# Side-chain substitutions in a minibinder against prophage pi2 protein 40

The starting design is a 72-residue minibinder of four helices that rests against a largely helical surface of its target, prophage pi2 protein 40. Every structure and binding outcome described here is predicted by computation, and none is measured.

Target sequence: MEITLTIDGKEIPFKSTGAAVKRYMAQFQRDLLKDIMKMGVANIDFDNMTEEQAIEWMRDHIDFNMFYDVAWVYAKTANPAIPEPFTWLDSFDEFPILDVIEPLQELLIKTIGSKKK

Starting binder sequence: NESKYEKFFETDPGRLFAILFGIFARLIKQLPDDDPDVREAKKMVEEYEKSGNLSVFVEVLSKMAMVLLRNQ

The predicted pose of the binder on its target:
Amino acid sequence: MEITLTIDGKEIPFKSTGAAVKRYMAQFQRDLLKDIMKMGVANIDFDNMTEEQAIEWMRDHIDFNMFYDVAWVYAKTANPAIPEPFTWLDSFDEFPILDVIEPLQELLIKTIGSKKK
Amino acid sequence: NESKYEKFFETDPGRLFAILFGIFARLIKQLPDDDPDVREAKKMVEEYEKSGNLSVFVEVLSKMAMVLLRNQ
């Protein structure tokens, strides 16, 4: 599955293949599936928090860096000529991570769902 | 009066959790029903999708995440 996004005025292709999890592990020494799923695990009762406390808790517990790494994995899969993650991200003046990840969720679902087949 | 959680999803962390919820819900629906924990997670997702009860959002998200981790 491949999609193209416009990021910082540039057309960037992103692709999911069977290699996505292994590419993430090789580059970052972490398990992509565990990183994503562990982010959803929370042992906290928001009903006993004010709205401001809940927002502060989430801001402190979310690591957006993982999603930059995910974006690179799919971009590298689509275009093997792009450089390593830091240099690649540094080529953009703006990288609006949530606007990038939202459409990439389709690739993530295919990557995670294919493991159970 | 705005609900406690309406501003929650307007924030960057809240948007991310909403994206994760959508991803996990679609994955849970792909799992076979022969595991009681999978059946429970599917039921919790369906109830949340019908009610929109934001007070249980994190509980449902966490249940899905734990079931998905165990089914790796």

Binder helix 2 supplies most of the interface. Its nonpolar face meets target Ile62, Phe67, Leu98 and Ile109, among others, while its Arg15 and Arg26 pair with acidic target residues. Helix 1 lies along the target stretch from Phe46 to Met58, and helix 4 crosses target Met37 and Gly40.

Each candidate is made from the running best, initially the starting design, and compared with it. Substituted residues always belong to the binder, and their contact partners to the target. Substitutions carry forward only when a candidate becomes the running best.

## 1. Glu6 to Lys

Glu6, in helix 1, has no persistent contact with the target. Reversing its charge is predicted to be neutral. Lysine finds no partner either, which probably explains the tolerance, and the starting design remains the running best.

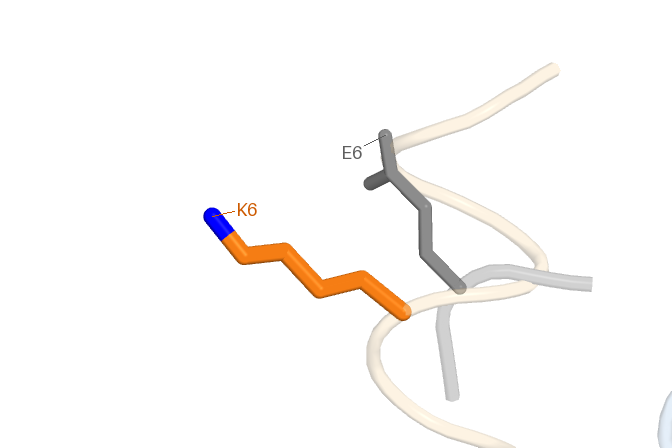
Glu6 to Lys, with the old side chain gray and the new one orange; target residues, blue in close-ups, are too distant to appear here. Here and below, any dashes link polar atoms that lie close in one sampled model; the text counts only contacts that most of the models share.

## 2. Lys4 to Arg, Leu27 to Tyr, Gln30 to Ile

Lys4 in helix 1 hydrogen-bonds to the target backbone at Asp47 and Met49 and touches Thr50. In helix 2, Leu27 rests against Ile109 and Ile112, while Gln30 grazes Ile109 and Gly113.

Together the substitutions are predicted to destabilize the complex severely. Arg4 keeps the backbone bonds and adds Phe46, Tyr27 trades Ile109 for Met37, and Ile30 makes no lasting contact. Tyrosine may be too bulky for the site beside the target isoleucines, although its effect is not isolated.

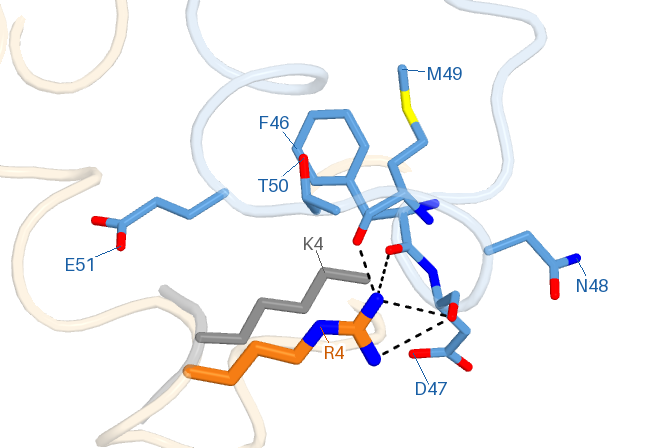
Lys4 to Arg, beside the target segment from Phe46 to Glu51.

## 3. Phe24 to Val, Arg26 to Lys, Gln30 to Tyr

All three positions lie in helix 2. Phe24 covers target Ile36 and Met37, Arg26 forms a salt bridge with Glu106 and touches Ile109, and Gln30 is peripheral.

Computed binding goes down sharply. Lys26 preserves the arginine's contacts and Tyr30 reaches Gly113, but Val24 no longer engages the target. Loss of the ring's nonpolar contact is one plausible contributor.

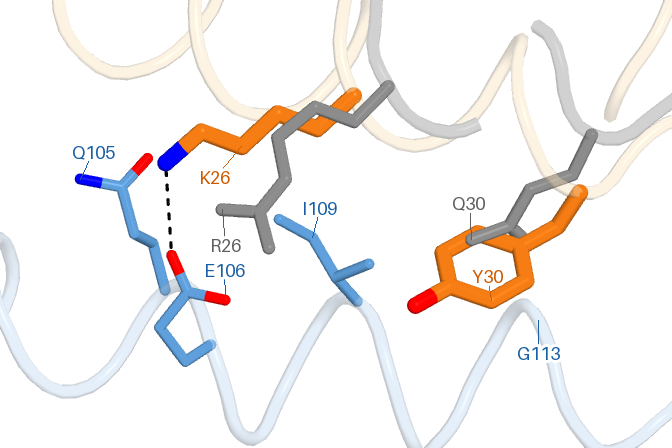
Arg26 to Lys and Gln30 to Tyr, with target Gln105, Glu106, Ile109 and Gly113.

## 4. Asp12 to Met, Ser62 to Gln, Ala65 to Glu

Asp12 in helix 2 touches target Phe64 and Leu98. In helix 4, Ser62 hydrogen-bonds to the backbone of Gly40 and Ala42, and Ala65 sits against Gly40.

The combination is predicted to be strongly deleterious. Met12 keeps the same partners, whereas Gln62 and Glu65 move onto Val41 and Ala42 and form new backbone hydrogen bonds. Helix 1 loses its bonds to target Phe46 and Glu51. Longer side chains at this close approach may displace the binder.

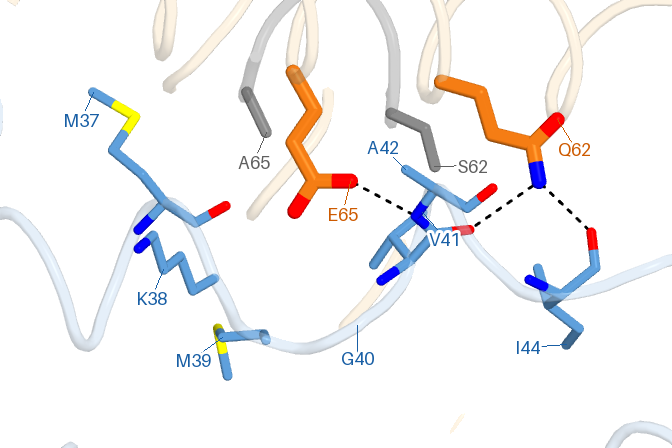
Ala65 to Glu and Ser62 to Gln, near target Gly40, Val41, Ala42 and Ile44.

## 5. Leu16 to Trp

Leu16 of helix 2 occupies a hydrophobic pocket formed by target Ile62, Phe64, Phe67 and Leu98. Tryptophan is predicted to diminish binding. It retains those neighbors and also reaches Ile97 and Ile101, so wider contact does not ensure a better fit. The rigid indole is probably too large to sit comfortably.

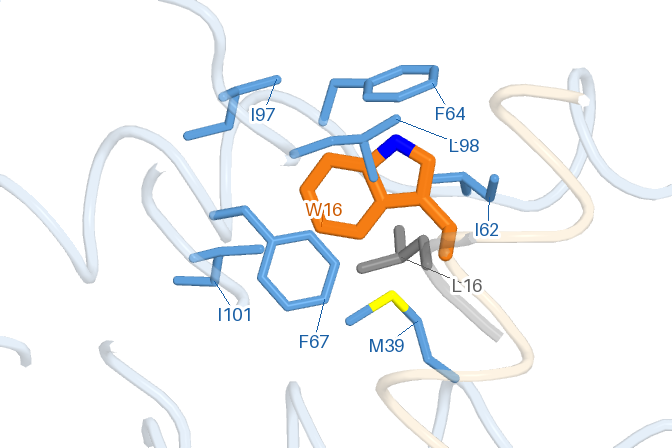
Leu16 to Trp, among target Ile62, Phe64, Phe67, Ile97, Leu98 and Ile101.

## 6. Pro13 to Tyr, Ile23 to Trp, Ser62 to Met

In helix 2, Pro13 contacts target Met58 and Arg59, and Ile23 contacts Gln105 and Ile109. Ser62 bonds to the backbone of Gly40 and Ala42.

Computed binding goes down steeply. The binder cannot be placed reliably, so no contacts are available to explain the result. Enlarging three interface residues at once may prevent the surfaces from meeting.

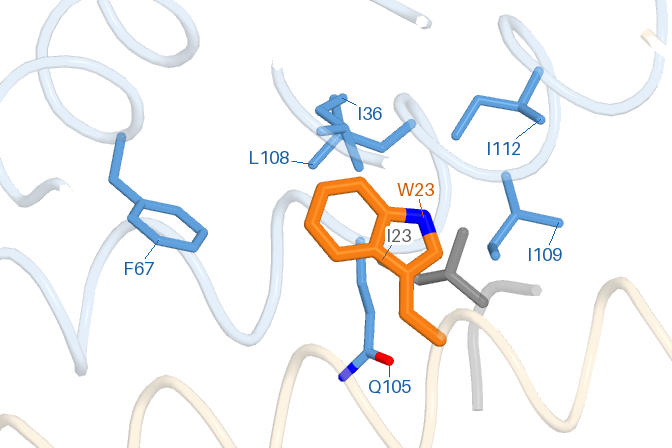
Ile23 to Trp, with target Gln105, Leu108, Ile109 and Ile112.

## 7. Phe8 to Val, Phe24 to Leu, Met66 to Trp

Phe8 in helix 1 leans on target Met58, Phe24 covers Ile36 and Met37, and Met66 in helix 4 brushes Val41.

The net effect is predicted to be neutral, and the substitutions are not retained. Val8 contacts Glu51, Ala54, Ile55 and Met58, and Trp66 settles against Val41, but Leu24 only skims Ile36. Gains and losses may cancel.

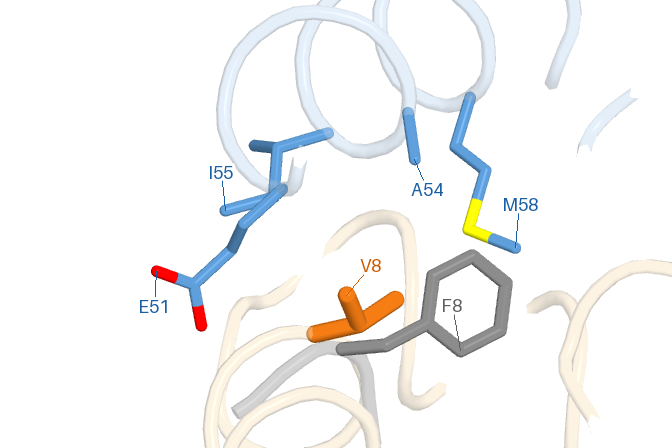
Phe8 to Val, facing target Glu51, Ala54, Ile55 and Met58.

## 8. Leu20 to Phe, Leu68 to Met, Leu69 to Met

Leu20 in helix 2 touches target Met39. Leu68 and Leu69, late in helix 4, share Met37, and Leu69 also reaches Lys34.

This candidate is predicted to destabilize the complex. Phe20 adds Ile36 and Phe67, and both methionines keep Met37, but the Lys34 contact disappears. Crowding by the ring is possible, though the contacts do not establish a cause.

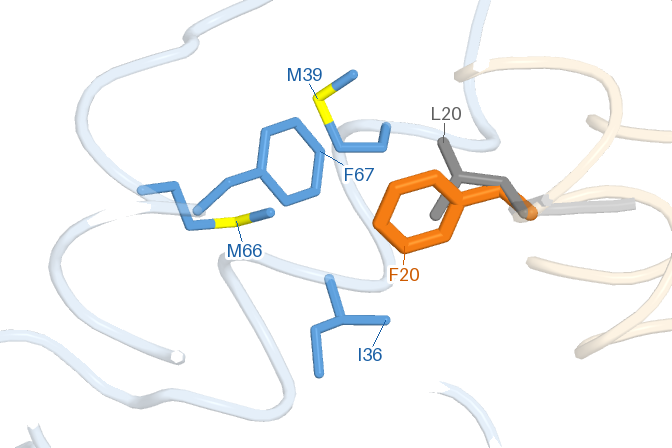
Leu20 to Phe, with target Ile36, Met39, Met66 and Phe67.

## 9. Ile23 to Met

Ile23 lies against target Gln105 and Ile109. With methionine, computed binding is essentially unchanged, and the running best stands. Met23 keeps both partners and adds Leu108, suggesting that either medium-sized nonpolar residue fills the site adequately.

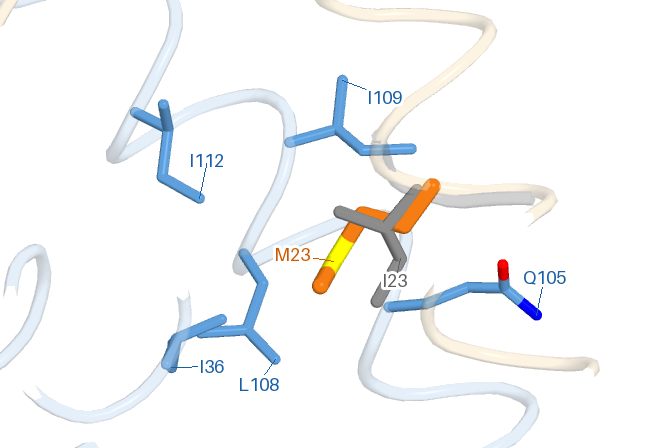
Ile23 to Met, beside target Gln105, Leu108 and Ile109.

## 10. Lys4 to Leu, Gly22 to Asn, Leu61 to Tyr

Lys4 bonds to the target backbone at Asp47 and Met49, Gly22 in helix 2 lacks a stable partner, and Leu61 in helix 4 rests on Gly40.

The set is predicted to boost binding and becomes the running best. Leu4 contacts Glu51 and makes a backbone hydrogen bond to it, Asn22 hydrogen-bonds to Gln105, and Tyr61 spans Met39 and Gly40. Elsewhere in helix 1, binder Tyr5 gains target Ala54 and Ile55, and binder Phe9 gains Met58. Both the new polar link and the repacked helix may help, but their contributions cannot be separated.

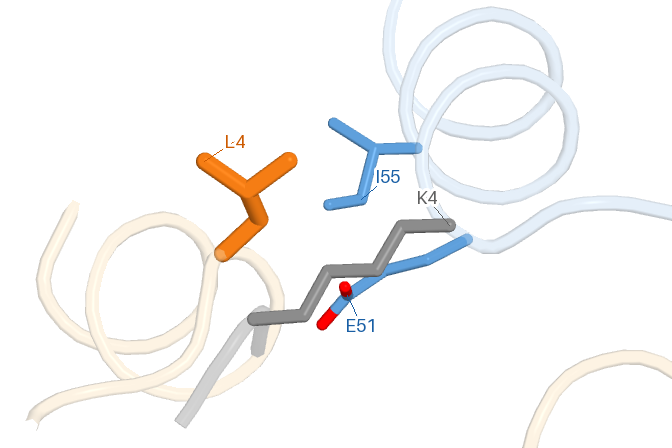
Lys4 to Leu near target Glu51 and Ile55, with the old binder superimposed on the new pose.

## 11. Leu4 to Val, Phe17 to Gln, Leu20 to Met

In the running best, Leu4 engages target Glu51, Phe17 in helix 2 nestles among Trp57, Met58 and Ile62, and Leu20 touches Met39 and Phe67.

Computed binding goes down. Val4 shifts to Glu52 and Ile55, Met20 keeps the leucine's partners, and Gln17 retains only Ile62. A polar amide is probably a poor replacement for a ring in this hydrophobic patch, though the other changes may contribute.

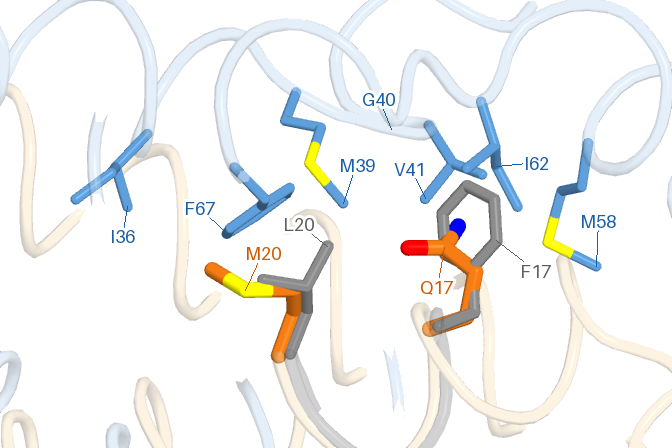
Phe17 to Gln and Leu20 to Met, with target Met39, Met58, Ile62 and Phe67.

## 12. Tyr5 to Leu, Leu69 to Met, Gln72 to Val

Tyr5 contacts target Glu51, Ala54, Ile55 and Met58, with a backbone hydrogen bond to Glu51. Leu69 touches Met37, and the terminal Gln72 only grazes Leu33 and Lys117.

These substitutions are predicted to stabilize the complex, and all three carry forward. Leu5 keeps Glu51 and Ile55, Met69 keeps Met37, and Val72 lodges against Ile112 and Lys115. Binder Tyr61 also gains target Trp57. A nonpolar anchor at the terminus could explain the benefit, as could repacking around the smaller Leu5.

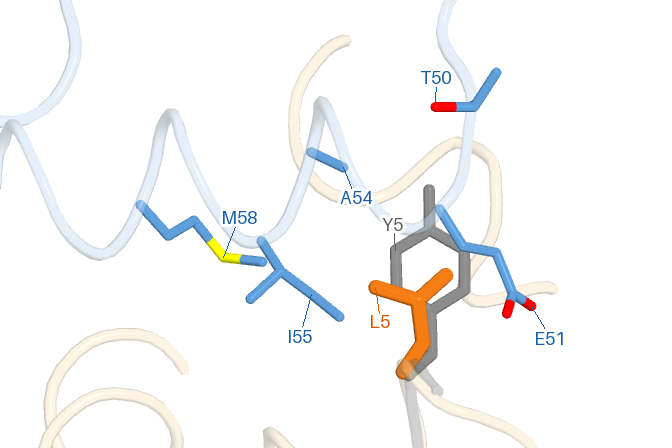
Tyr5 to Leu, alongside target Glu51, Ala54, Ile55 and Met58.

## 13. Ile19 to Val

Ile19, midway along helix 2, touches target Ile101, Glu102 and Gln105. Shortening it by one carbon is predicted to be deleterious. Val19 reaches only Glu102, which suggests that isoleucine's extra length is needed to fill the space between the helices.

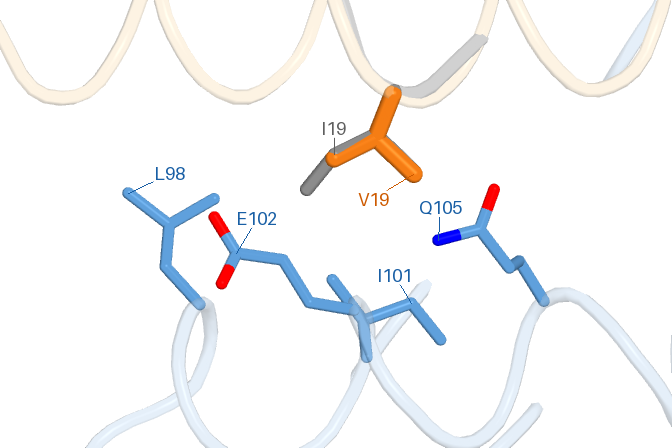
Ile19 to Val, with target Leu98, Ile101, Glu102 and Gln105.

## 14. Phe9 to Val, Leu16 to Ser, Phe17 to Tyr

Phe9 touches target Met58, Leu16 fills its hydrophobic pocket, and Phe17 contacts Trp57, Met58, His61 and Ile62.

The changes are predicted to diminish binding. Val9 falls out of contact, and Ser16 loses Phe64 and Leu98. Tyr17 hydrogen-bonds to the Met58 backbone but gives up Trp57 and His61. The new bond probably cannot compensate for so much lost nonpolar contact.

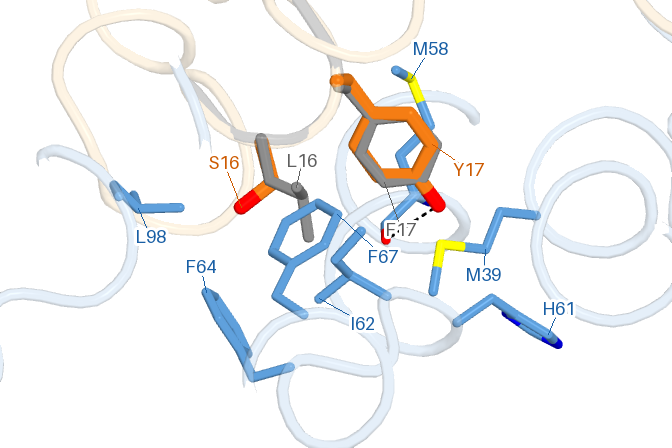
Phe17 to Tyr and Leu16 to Ser, among target Met58, His61, Ile62, Phe64, Phe67 and Leu98.

## 15. Asp12 to Leu, Leu27 to Ala, Ser62 to Asn

Asp12 rests on target Leu98, Leu27 meets Ile109 and Ile112, and Ser62 hydrogen-bonds to the Gly40 backbone.

The trio is predicted to destabilize the complex markedly. Leu12 adds Phe64, but Ala27 scarcely reaches Ile112, and Asn62 touches Ala42 without the bond to Gly40. Binder Arg15 also loses its salt bridge to target Asp99. An underfilled site at position 27 and an oversized residue at 62 are both plausible causes.

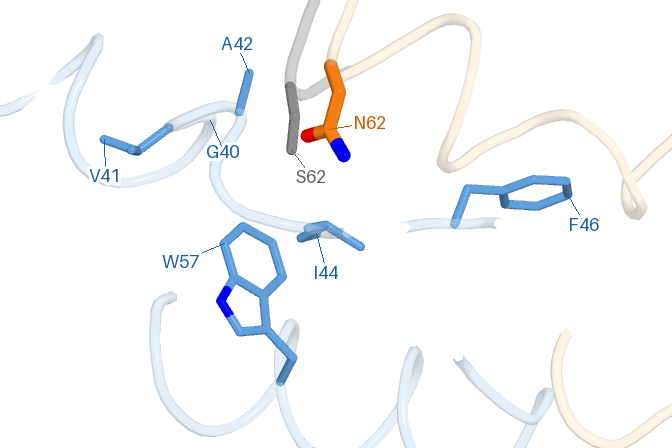
Ser62 to Asn, near target Gly40, Val41, Ala42 and Ile44.

## 16. Leu27 to Val

Leu27 sits against target Ile109 and Ile112, toward the end of helix 2. Valine is predicted to be beneficial, and this candidate becomes the running best. Val27 keeps both partners, while binder Gln30 gains a hydrogen bond to target Lys116 and binder Leu31 contacts the same lysine. The shorter side chain may let the helix end approach the target while preserving hydrophobic contact.

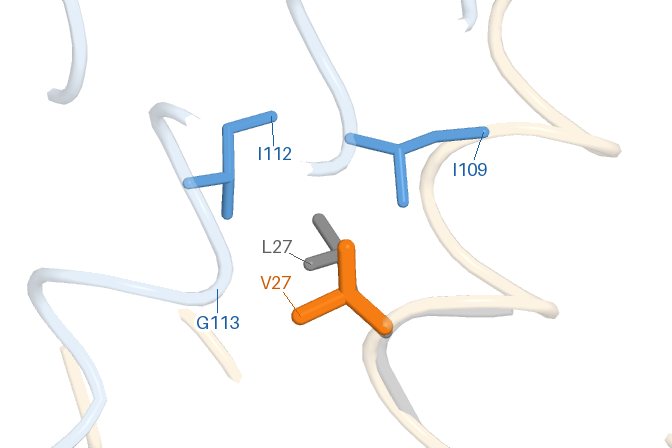
Leu27 to Val, facing target Ile109, Ile112 and Gly113.

## 17. Pro13 to Glu, Val45 to Ile, Val58 to Leu

Pro13 now touches target Phe64, and Val45 in helix 3 has no regular partner. Val58 in helix 4 fits among Met49, Ala54, Trp57 and Met58.

Computed binding goes down. Glu13 moves to Ile62, Ile45 stays out of contact, and Leu58 touches only Phe46 and Ala54. Binder Arg15 loses its salt bridge to target Glu102. Leucine may overfill the valine's site, or glutamate may suit its nonpolar surroundings poorly.

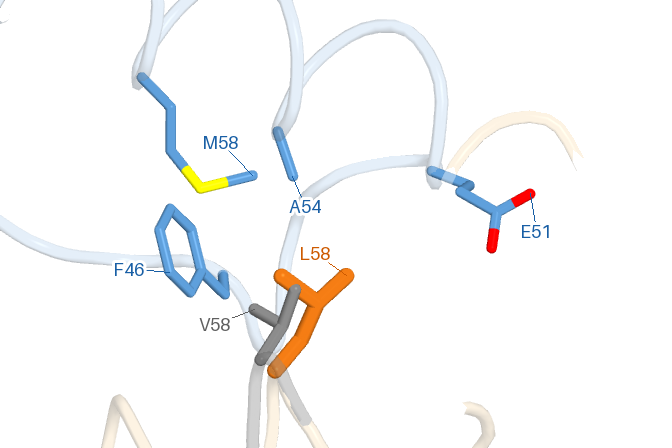
Val58 to Leu near target Phe46, Glu51, Ala54 and Met58, with the old binder superimposed on the new pose.

## What the predictions favor

Candidate 16 is the best design overall, with a confidently modelled interface and far better predicted binding than the start. It carries Lys4 to Leu, Tyr5 to Leu, Gly22 to Asn, Leu27 to Val, Leu61 to Tyr, Leu69 to Met and Gln72 to Val.

Final binder sequence: NESLLEKFFETDPGRLFAILFNIFARVIKQLPDDDPDVREAKKMVEEYEKSGNLSVFVEVYSKMAMVLMRNV

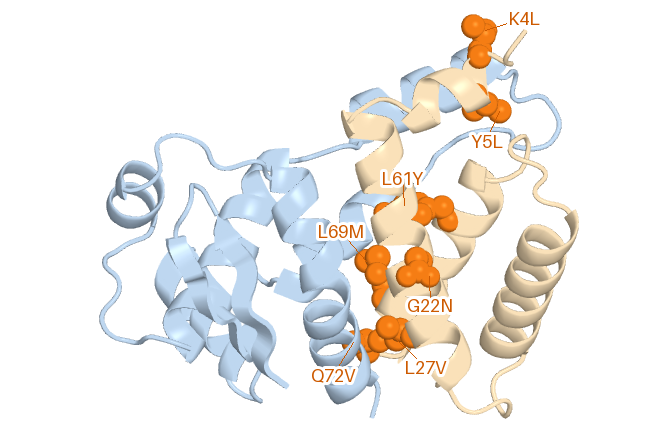
The final complex, with the target pale blue, the binder pale orange and side chains that differ from the start as orange spheres.

The predictions favor a closely fitted hydrophobic face on binder helix 2. Single substitutions give the clearest evidence: leucine over tryptophan at 16, isoleucine over valine at 19, either isoleucine or methionine at 23, and valine over leucine at 27. Along this face, binder Arg15 pairs with target Asp99 and Glu102, binder Arg26 with Glu106, and binder Asn22 with Gln105.

Grouped substitutions point less certainly to binder Phe17 against target Trp57, Met58 and Ile62, leucines at binder positions 4 and 5, and binder Val58, Tyr61 and Val72. Small residues, Ser62 and Ala65, appear to suit helix 4 where it passes target Gly40. Every candidate that enlarges Ser62 fares far worse, although always alongside other changes.

The predictions argue against polar replacements at binder positions 16 and 17, large rings at 16, 20, 23 and 27, and shortening central nonpolar side chains until they no longer reach their partners.